# Side-chain replacements in an antibody Fv against a Mut7-C domain protein

The target is a bacterial ubiquitin Mut7-C domain-containing protein.

Target sequence: MRVQVRLHASLRKYLPPDALDDTVVVELKPGATVADAIAALRIPPNHAKIAVVDGKQSDLEAPLEEGQQLSLFPPLAGGC

Starting Fv, numbered sequentially along each chain: VH: EVQLVESGGGLIQPGGSLRLSCVVSGFTVSKADMSWIRQAPGKGLEWVSVIFTGGTTFYADSVKGRFTISRDSSQNTLYLQMNSLRAEDTAVYYCARDDKALDAWGQGTLVTVSS VL: DIQMTQSPSPLSASVGDRVTITCQASQDISIDVNWYQQKPGKAPKLLIHDADTLHAGVPSRFSGSGSGTDFTFTISSLQPEDIATYYCQQDLAIPFTFGGGTKVEIK

The two are predicted to dock like this:
Amino acid sequence: MRVQVRLHASLRKYLPPDALDDTVVVELKPGATVADAIAALRIPPNHAKIAVVDGKQSDLEAPLEEGQQLSLFPPLAGGC
Amino acid sequence: EVQLVESGGGLIQPGGSLRLSCVVSGFTVSKADMSWIRQAPGKGLEWVSVIFTGGTTFYADSVKGRFTISRDSSQNTLYLQMNSLRAEDTAVYYCARDDKALDAWGQGTLVTVSS
Amino acid sequence: DIQMTQSPSPLSASVGDRVTITCQASQDISIDVNWYQQKPGKAPKLLIHDADTLHAGVPSRFSGSGSGTDFTFTISSLQPEDIATYYCQQDLAIPFTFGGGTKVEIK
């Protein structure tokens, strides 16, 4: 399945050099999660913790579906 | 040429409201991540808020619930609505574009919150 | 919040000196640190992003290094126009916090 992934802030360093509008299409196995998309882009797990799927905030373990749009953001700084 | 011009600052009493504007040129405001940063007189820089290209927003805890970042693509303008202002909100407010880092800044607009 | 601790502050040096400013993060931030210059009465100006990458048009006497928690900003030969306050900033995690600043003065 194919998911469009938009990267924000410091995450943009993980975009391929030919990405348009800070967006890359990621090919994933059926049933793959947001966390799987993060891993496929080689983003360290602690660098991308906030996900928005089709305009709605999502858990990292939530499954993705064909043609969805995923936006990834840096984490909120924890517990301080 | 990239330019950002803030306006809307002034003297206001505690509890009051102001809206800051940042007119940008040389890029489309909705196609960049945009931030507000403030600097109290004689003090350091403090990040205030961001609006990302998709419209998602985040705020510093010190302003959450009182300040609202927004934009109007038709006027190429970024806004900061500031409500329930406090003396500690006194600062020069900068708008800035985030492209890898805050690579373009306005010259700032002074907000003074005082009785 | 990730705290960014700059030192020294203030810093006095002579023209031609090598100036070194350090920034320590309260947790590992990889290379996600930026450096800004602010001259009196002016807006900040980006000098370095991603720890060591010079922003376009920045003189080569400016450099950065580090990863993890300890970062260094260097002016190889201080010039009179480099009198300013310098800020580090992390952009790994929200809020994107700044260091307290280092005011560089000519002695």

All structures and effects on binding are computed, and none has been tested experimentally.

## CDR-L3 and the heavy-chain loops

Changing VL leucine 92 to valine is predicted to reduce affinity sharply. This CDR-L3 leucine rests against target His47, which the shorter, β-branched valine may fit less well. The mutant has no reliable bound structure, and the starting design is kept.

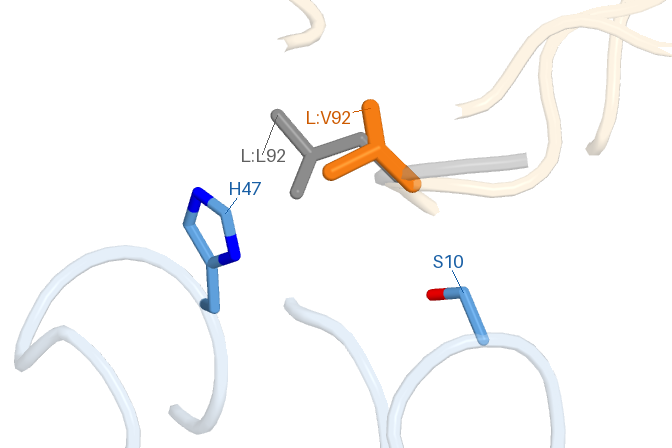
VL leucine 92 to valine beside target Ser10 and His47, with the old side chain gray, the new one orange and target residues blue. The close-ups each come from a single predicted structure, whose polar contacts are dashed; the text follows the consensus of the predictions, so the two can differ.

If we introduce VH aspartate 98 to phenylalanine, VH aspartate 99 to glutamate and VL isoleucine 94 to leucine, we see much looser predicted binding. Originally, VH Asp98 forms a salt bridge with target Arg12, which VH Asp99 only grazes. VL Ile94 lies against target Leu76 and makes backbone hydrogen bonds with Pro75 and Ala77. Phenylalanine cannot keep the salt bridge, but without a dependable model of this complex, no single replacement can be blamed.

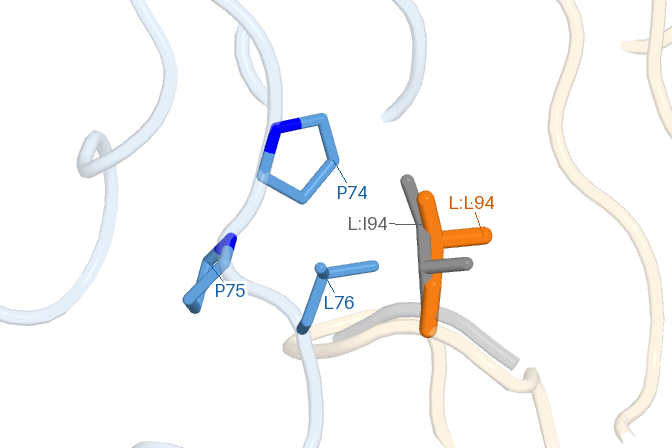
VL isoleucine 94 to leucine, with target Pro74, Pro75 and Leu76.

Per the model, combining VH aspartate 99 to asparagine, VL leucine 92 to phenylalanine and VL proline 95 to valine probably leaves recognition intact. VL Phe92 still meets target His47, while VH 99 and VL 95 remain marginal to target Arg12 and Ala77, respectively. Contact with target Pro74 passes from VL Phe96 to VL Ile94. The replacements are not retained.

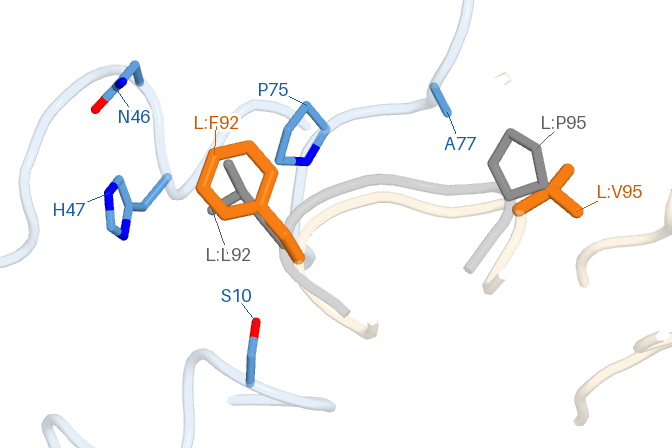
VL leucine 92 to phenylalanine and proline 95 to valine, near target His47, Pro75 and Ala77.

The VH threonine 53 to serine mutant is predicted to be about as good a binder as the starting design, which stays in place. In CDR-H2, packing against target Arg6 gives way to a hydrogen bond. VH Asp33 gains a hydrogen bond to the backbone of target Ala9, but VH Asp98 loses its salt bridge with Arg12, so the changes may cancel.

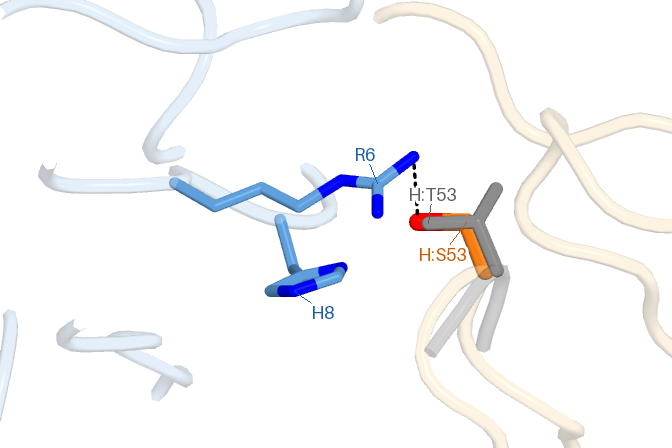
VH threonine 53 to serine, with target Arg6 and His8.

When the binder is modified by VH phenylalanine 52 to valine, VL aspartate 32 to histidine and VL isoleucine 94 to valine, its computed affinity falls steeply. The replacements remove a ring lying against target His8 and Phe73, take away a charge partner of target Lys13, and shorten the side chain at target Leu76. Any of these could matter, and the mutant cannot be placed on the target with confidence.

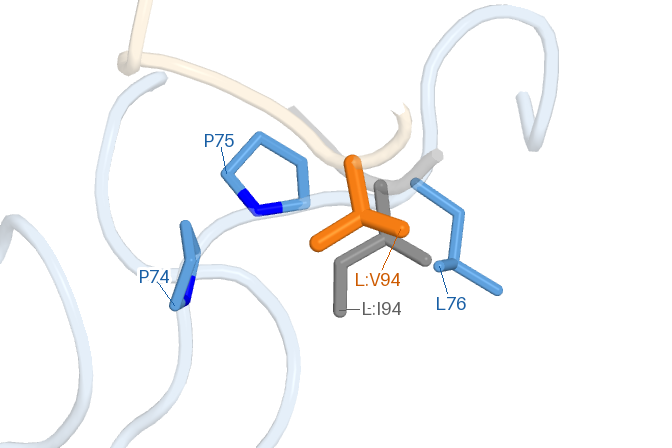
VL isoleucine 94 to valine, with target Pro74, Pro75 and Leu76.

With VH threonine 53 to serine, VH threonine 56 to methionine and VL serine 30 to aspartate, the binder is predicted to bind more avidly. Where VH Thr56 reached only target Phe73, the long, flexible methionine also covers Ile50 and Val52, hydrophobic residues of the target's strands. VH Ser53 hydrogen-bonds to target Arg6, and VL Asp30 settles against target His47, which serine only brushed. Since VH Ser53 alone was neutral, the gain probably involves one or both of the other replacements. This mutant becomes the best design so far.

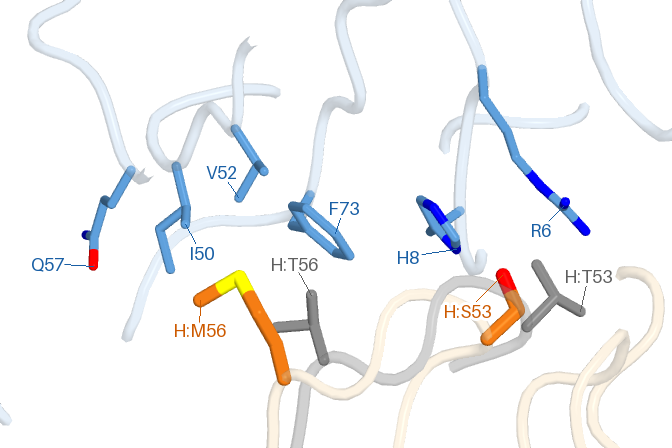
VH threonine 56 to methionine and threonine 53 to serine, with target Arg6, Ile50, Val52 and Phe73.

## The light chain at His47 and Lys13

Incorporating VL leucine 92 to valine into this design is expected to reduce affinity. Valine still touches target His47, so the contacts do not explain the loss. Its poor showing in both backgrounds nevertheless suggests that a short, branched side chain is ill suited here.

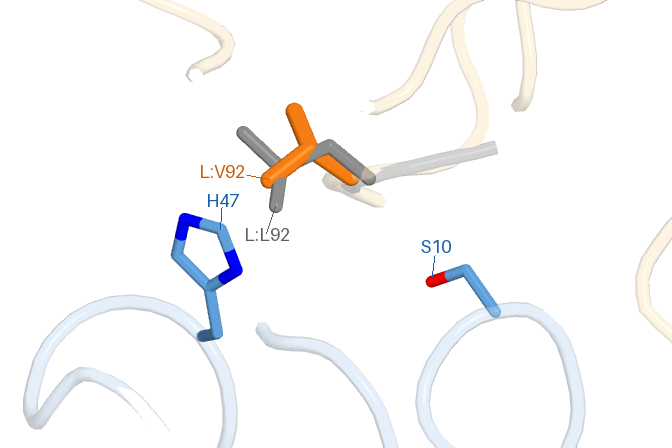
VL leucine 92 to valine, with target Ser10 and His47.

If we introduce VL aspartate 30 to lysine, the model shows far looser binding. This CDR-L1 position stays against target His47, while VH Asp33 loses its packing with target His8. A likely cause is the charge reversal, which puts a positive group near target Lys13. Aspartate is kept.

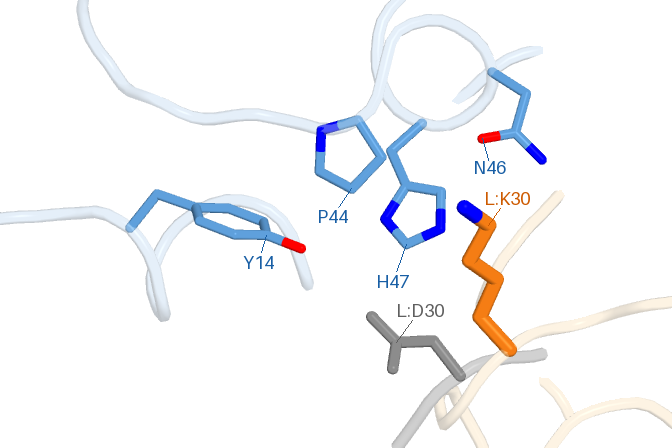
VL aspartate 30 to lysine, with target Tyr14, Asn46 and His47.

Per the model, VL aspartate 50 to asparagine probably has little effect on recognition. Either side chain at this CDR-L2 position lies against target Lys13. In the mutant, VL Asp30 forms a salt bridge with that lysine, perhaps making the charge at VL 50 dispensable. The replacement is not carried forward.

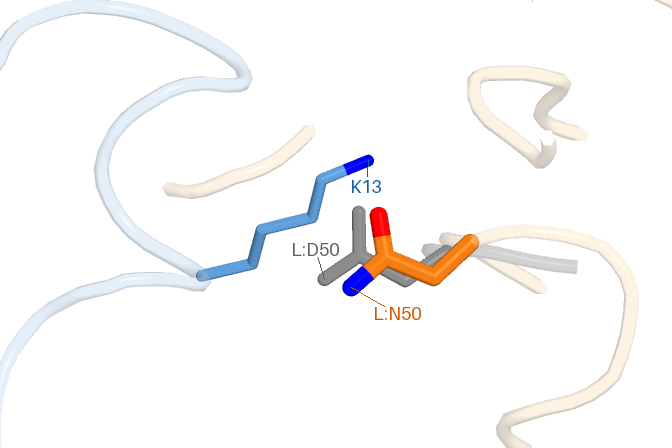
VL aspartate 50 to asparagine, with target Lys13.

The VL leucine 92 to histidine mutant is predicted to be a better binder than the best design so far, and takes its place. Histidine keeps the contact with target His47. VL Asp30 gains a salt bridge with target Lys13 and VL Phe96 reaches target Ala9, although some packing on His8, Arg12 and Lys13 of the target is lost. A flat, polar ring may suit the neighboring imidazole better than an aliphatic group does.

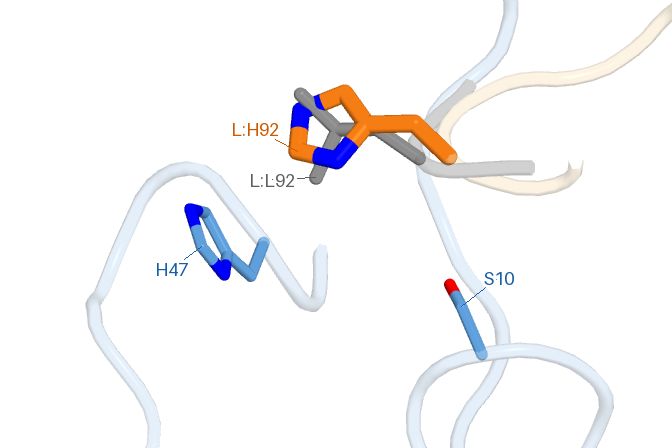
VL leucine 92 to histidine, with target Ser10 and His47.

## The heavy chain around Arg12 and the target's strands

When the binder is modified by VH lysine 100 to valine, its predicted affinity falls. Both residues at this CDR-H3 position only skim target Arg12. VH Asp99 gains a backbone hydrogen bond with Arg12, and the salt bridge to target Lys13 shifts from VL Asp30 to VL Asp50. These changes offer no clear explanation, and lysine stays.

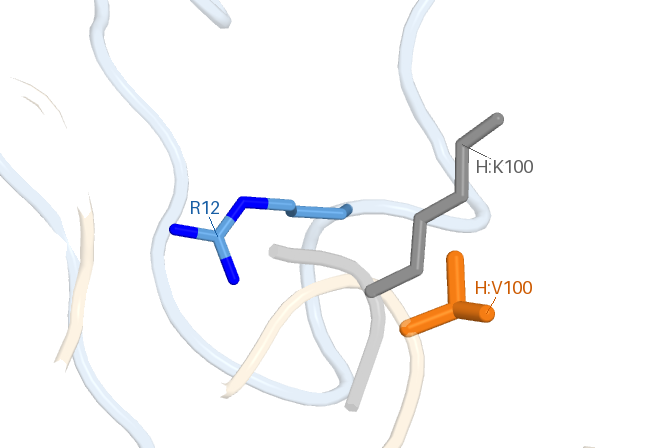
VH lysine 100 to valine, with target Arg12.

With VH aspartate 99 to serine, the binder is expected to bind the target more avidly. The aspartate sits close to the like-charged target Asp22, whereas serine is neutral and comes with a backbone hydrogen bond to target Arg12. Relief of repulsion plausibly helps, though the earlier combination containing asparagine here brought no gain, so small size may also matter. This mutant is now the best design so far.

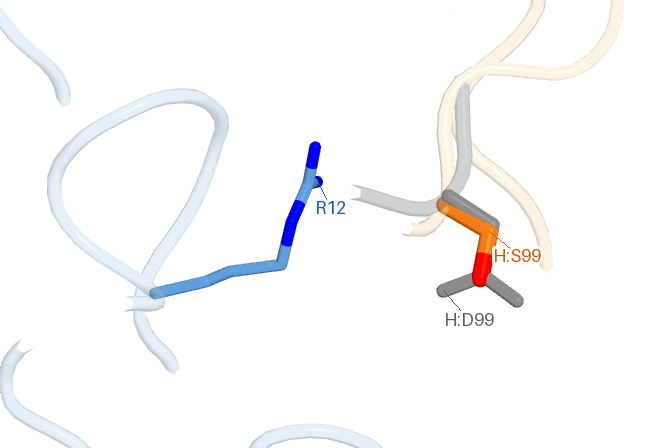
VH aspartate 99 to serine, with target Arg12.

Incorporating VH serine 53 to threonine, methionine 56 to threonine and serine 99 to aspartate is predicted to reduce affinity greatly. These reversions preserve the hydrogen bond from VH 53 to target Arg6, but VH 56 no longer reaches target Val52. VH 99 loses its backbone hydrogen bond with target Arg12, as does VH Lys31 with Arg6. The result supports keeping the three replacements as a set, without apportioning credit.

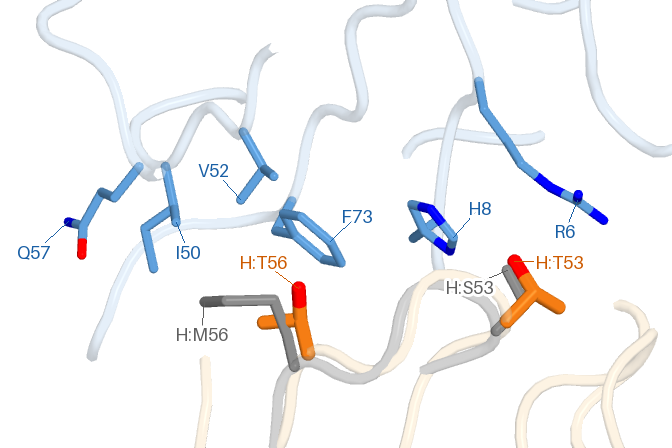
VH methionine 56 to threonine and serine 53 to threonine, with target Arg6, Val52 and Phe73.

If we introduce VH aspartate 33 to tyrosine, we see much looser modeled binding. This CDR-H1 aspartate forms a salt bridge with target Arg12 and a hydrogen bond with His8. Tyrosine packs against both and hydrogen-bonds to target Asp22 and the Leu7 backbone. The new contacts apparently cannot make up for a compact, well-placed negative charge, and aspartate is retained.

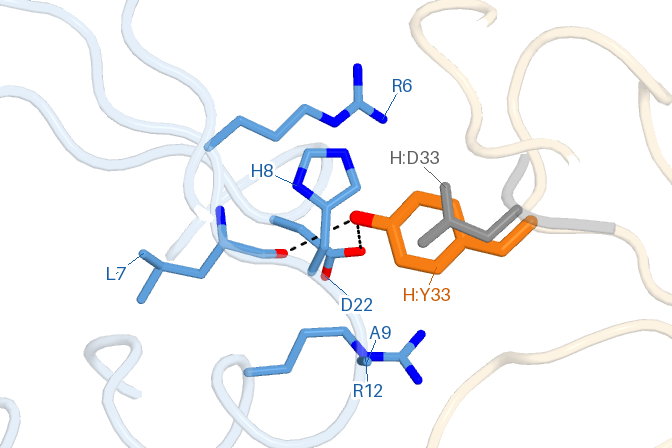
VH aspartate 33 to tyrosine, with target Leu7, His8, Arg12 and Asp22.

## CDR-L1 and CDR-L2 around Lys13

Per the model, VL aspartate 50 to glycine probably leaves recognition unchanged. In the best design so far, this aspartate only grazes target Lys13, and glycine makes no persistent contact. Like asparagine before it, glycine suggests that the side chain contributes little, and it is not adopted.

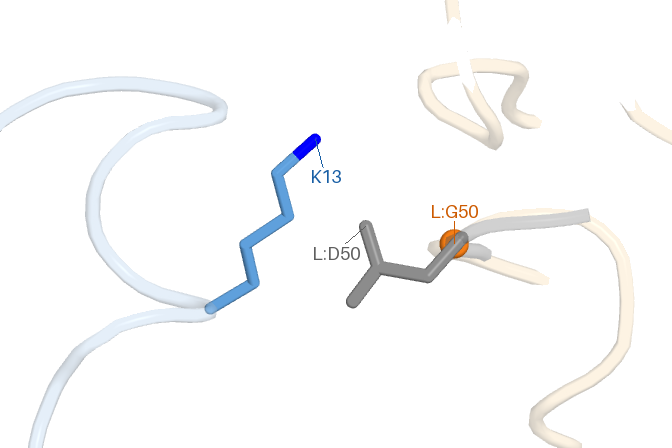
VL aspartate 50 to glycine, with target Lys13.

The VL isoleucine 31 to asparagine mutant is predicted to bind about as well as the best design so far. Nonpolar contact with target Lys13 is exchanged for a hydrogen bond, seemingly an even trade. Isoleucine remains.

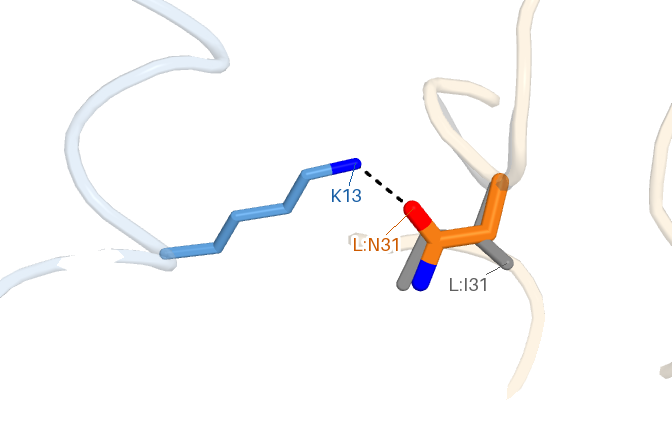
VL isoleucine 31 to asparagine, with target Lys13.

When the binder is modified by VL isoleucine 31 to valine, its computed affinity holds steady. The shorter side chain scarcely reaches target Lys13, suggesting that packing from this position matters little. Valine is likewise not carried forward.

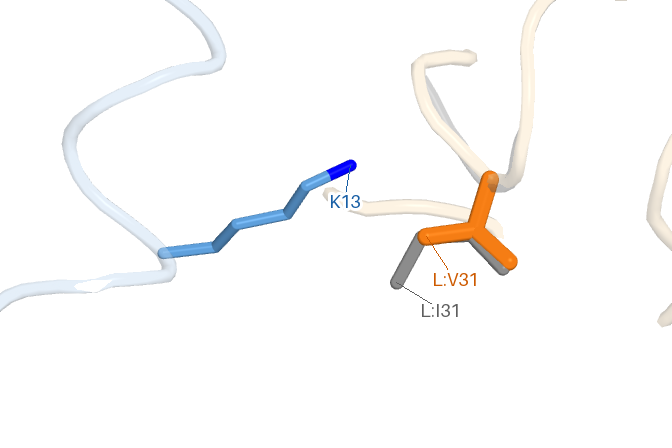
VL isoleucine 31 to valine, with target Lys13.

With VL aspartate 30 to threonine, the binder is expected to bind less avidly. Threonine keeps the contact with target His47 but loses the salt bridge with Lys13, and a new bridge from VL Asp50 apparently does not compensate. Together with the larger penalty for lysine, this points to a preference for negative charge at VL 30.

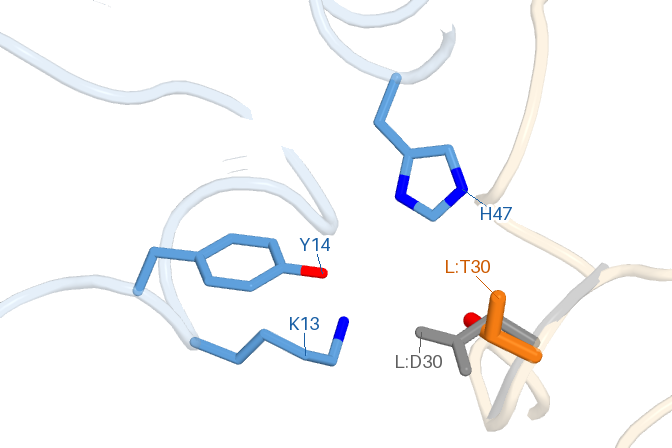
VL aspartate 30 to threonine, with target Lys13, Tyr14 and His47.

## The resulting design and its interface

The best design overall carries VH Ser53, Met56 and Ser99 with VL Asp30 and His92. It has a confidently modeled interface and is predicted to bind far better than the starting Fv.

Final sequence: VH: EVQLVESGGGLIQPGGSLRLSCVVSGFTVSKADMSWIRQAPGKGLEWVSVIFSGGMTFYADSVKGRFTISRDSSQNTLYLQMNSLRAEDTAVYYCARDSKALDAWGQGTLVTVSS VL: DIQMTQSPSPLSASVGDRVTITCQASQDIDIDVNWYQQKPGKAPKLLIHDADTLHAGVPSRFSGSGSGTDFTFTISSLQPEDIATYYCQQDHAIPFTFGGGTKVEIK

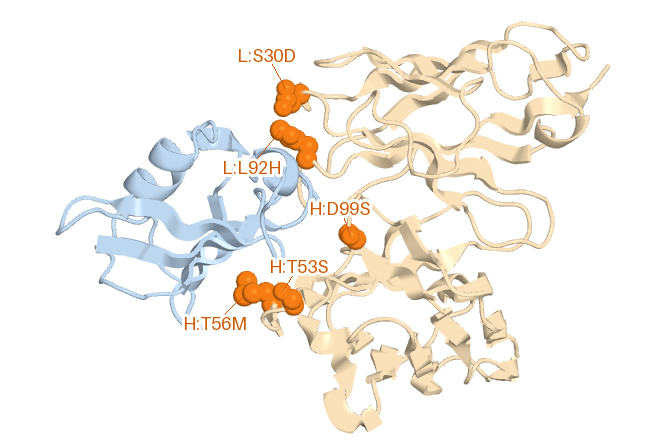
The final complex, with the target pale blue, the binder pale orange and side chains that differ from the start as orange spheres.

The predictions favor acidic partners for the target's basic helical residues: VH Asp33 and Asp98 for Arg12, and VL Asp30 and Asp32 for Lys13. Single replacements support this at VH 33 and VL 30, whereas VH 98 and VL 32 were changed only in combination. At VH 99, near target Asp22, a small neutral residue is preferred to another acid.

On the target's strands, the favored design places VH Phe52, Met56 and Phe58 over the hydrophobic Ile50, Val52 and Phe73, with a hydroxyl at VH 53 for Arg6. Histidine at VL 92 is favored against target His47, while VL Ala93, Ile94 and Phe96 hold the target's Pro74 to Ala77 loop through packing and backbone hydrogen bonds.

VL 31 and VL 50 tolerate the alternatives tried. The predictions argue against valine at VL 92 or VH 100, tyrosine at VH 33, and neutralizing or, above all, reversing the charge at VL 30.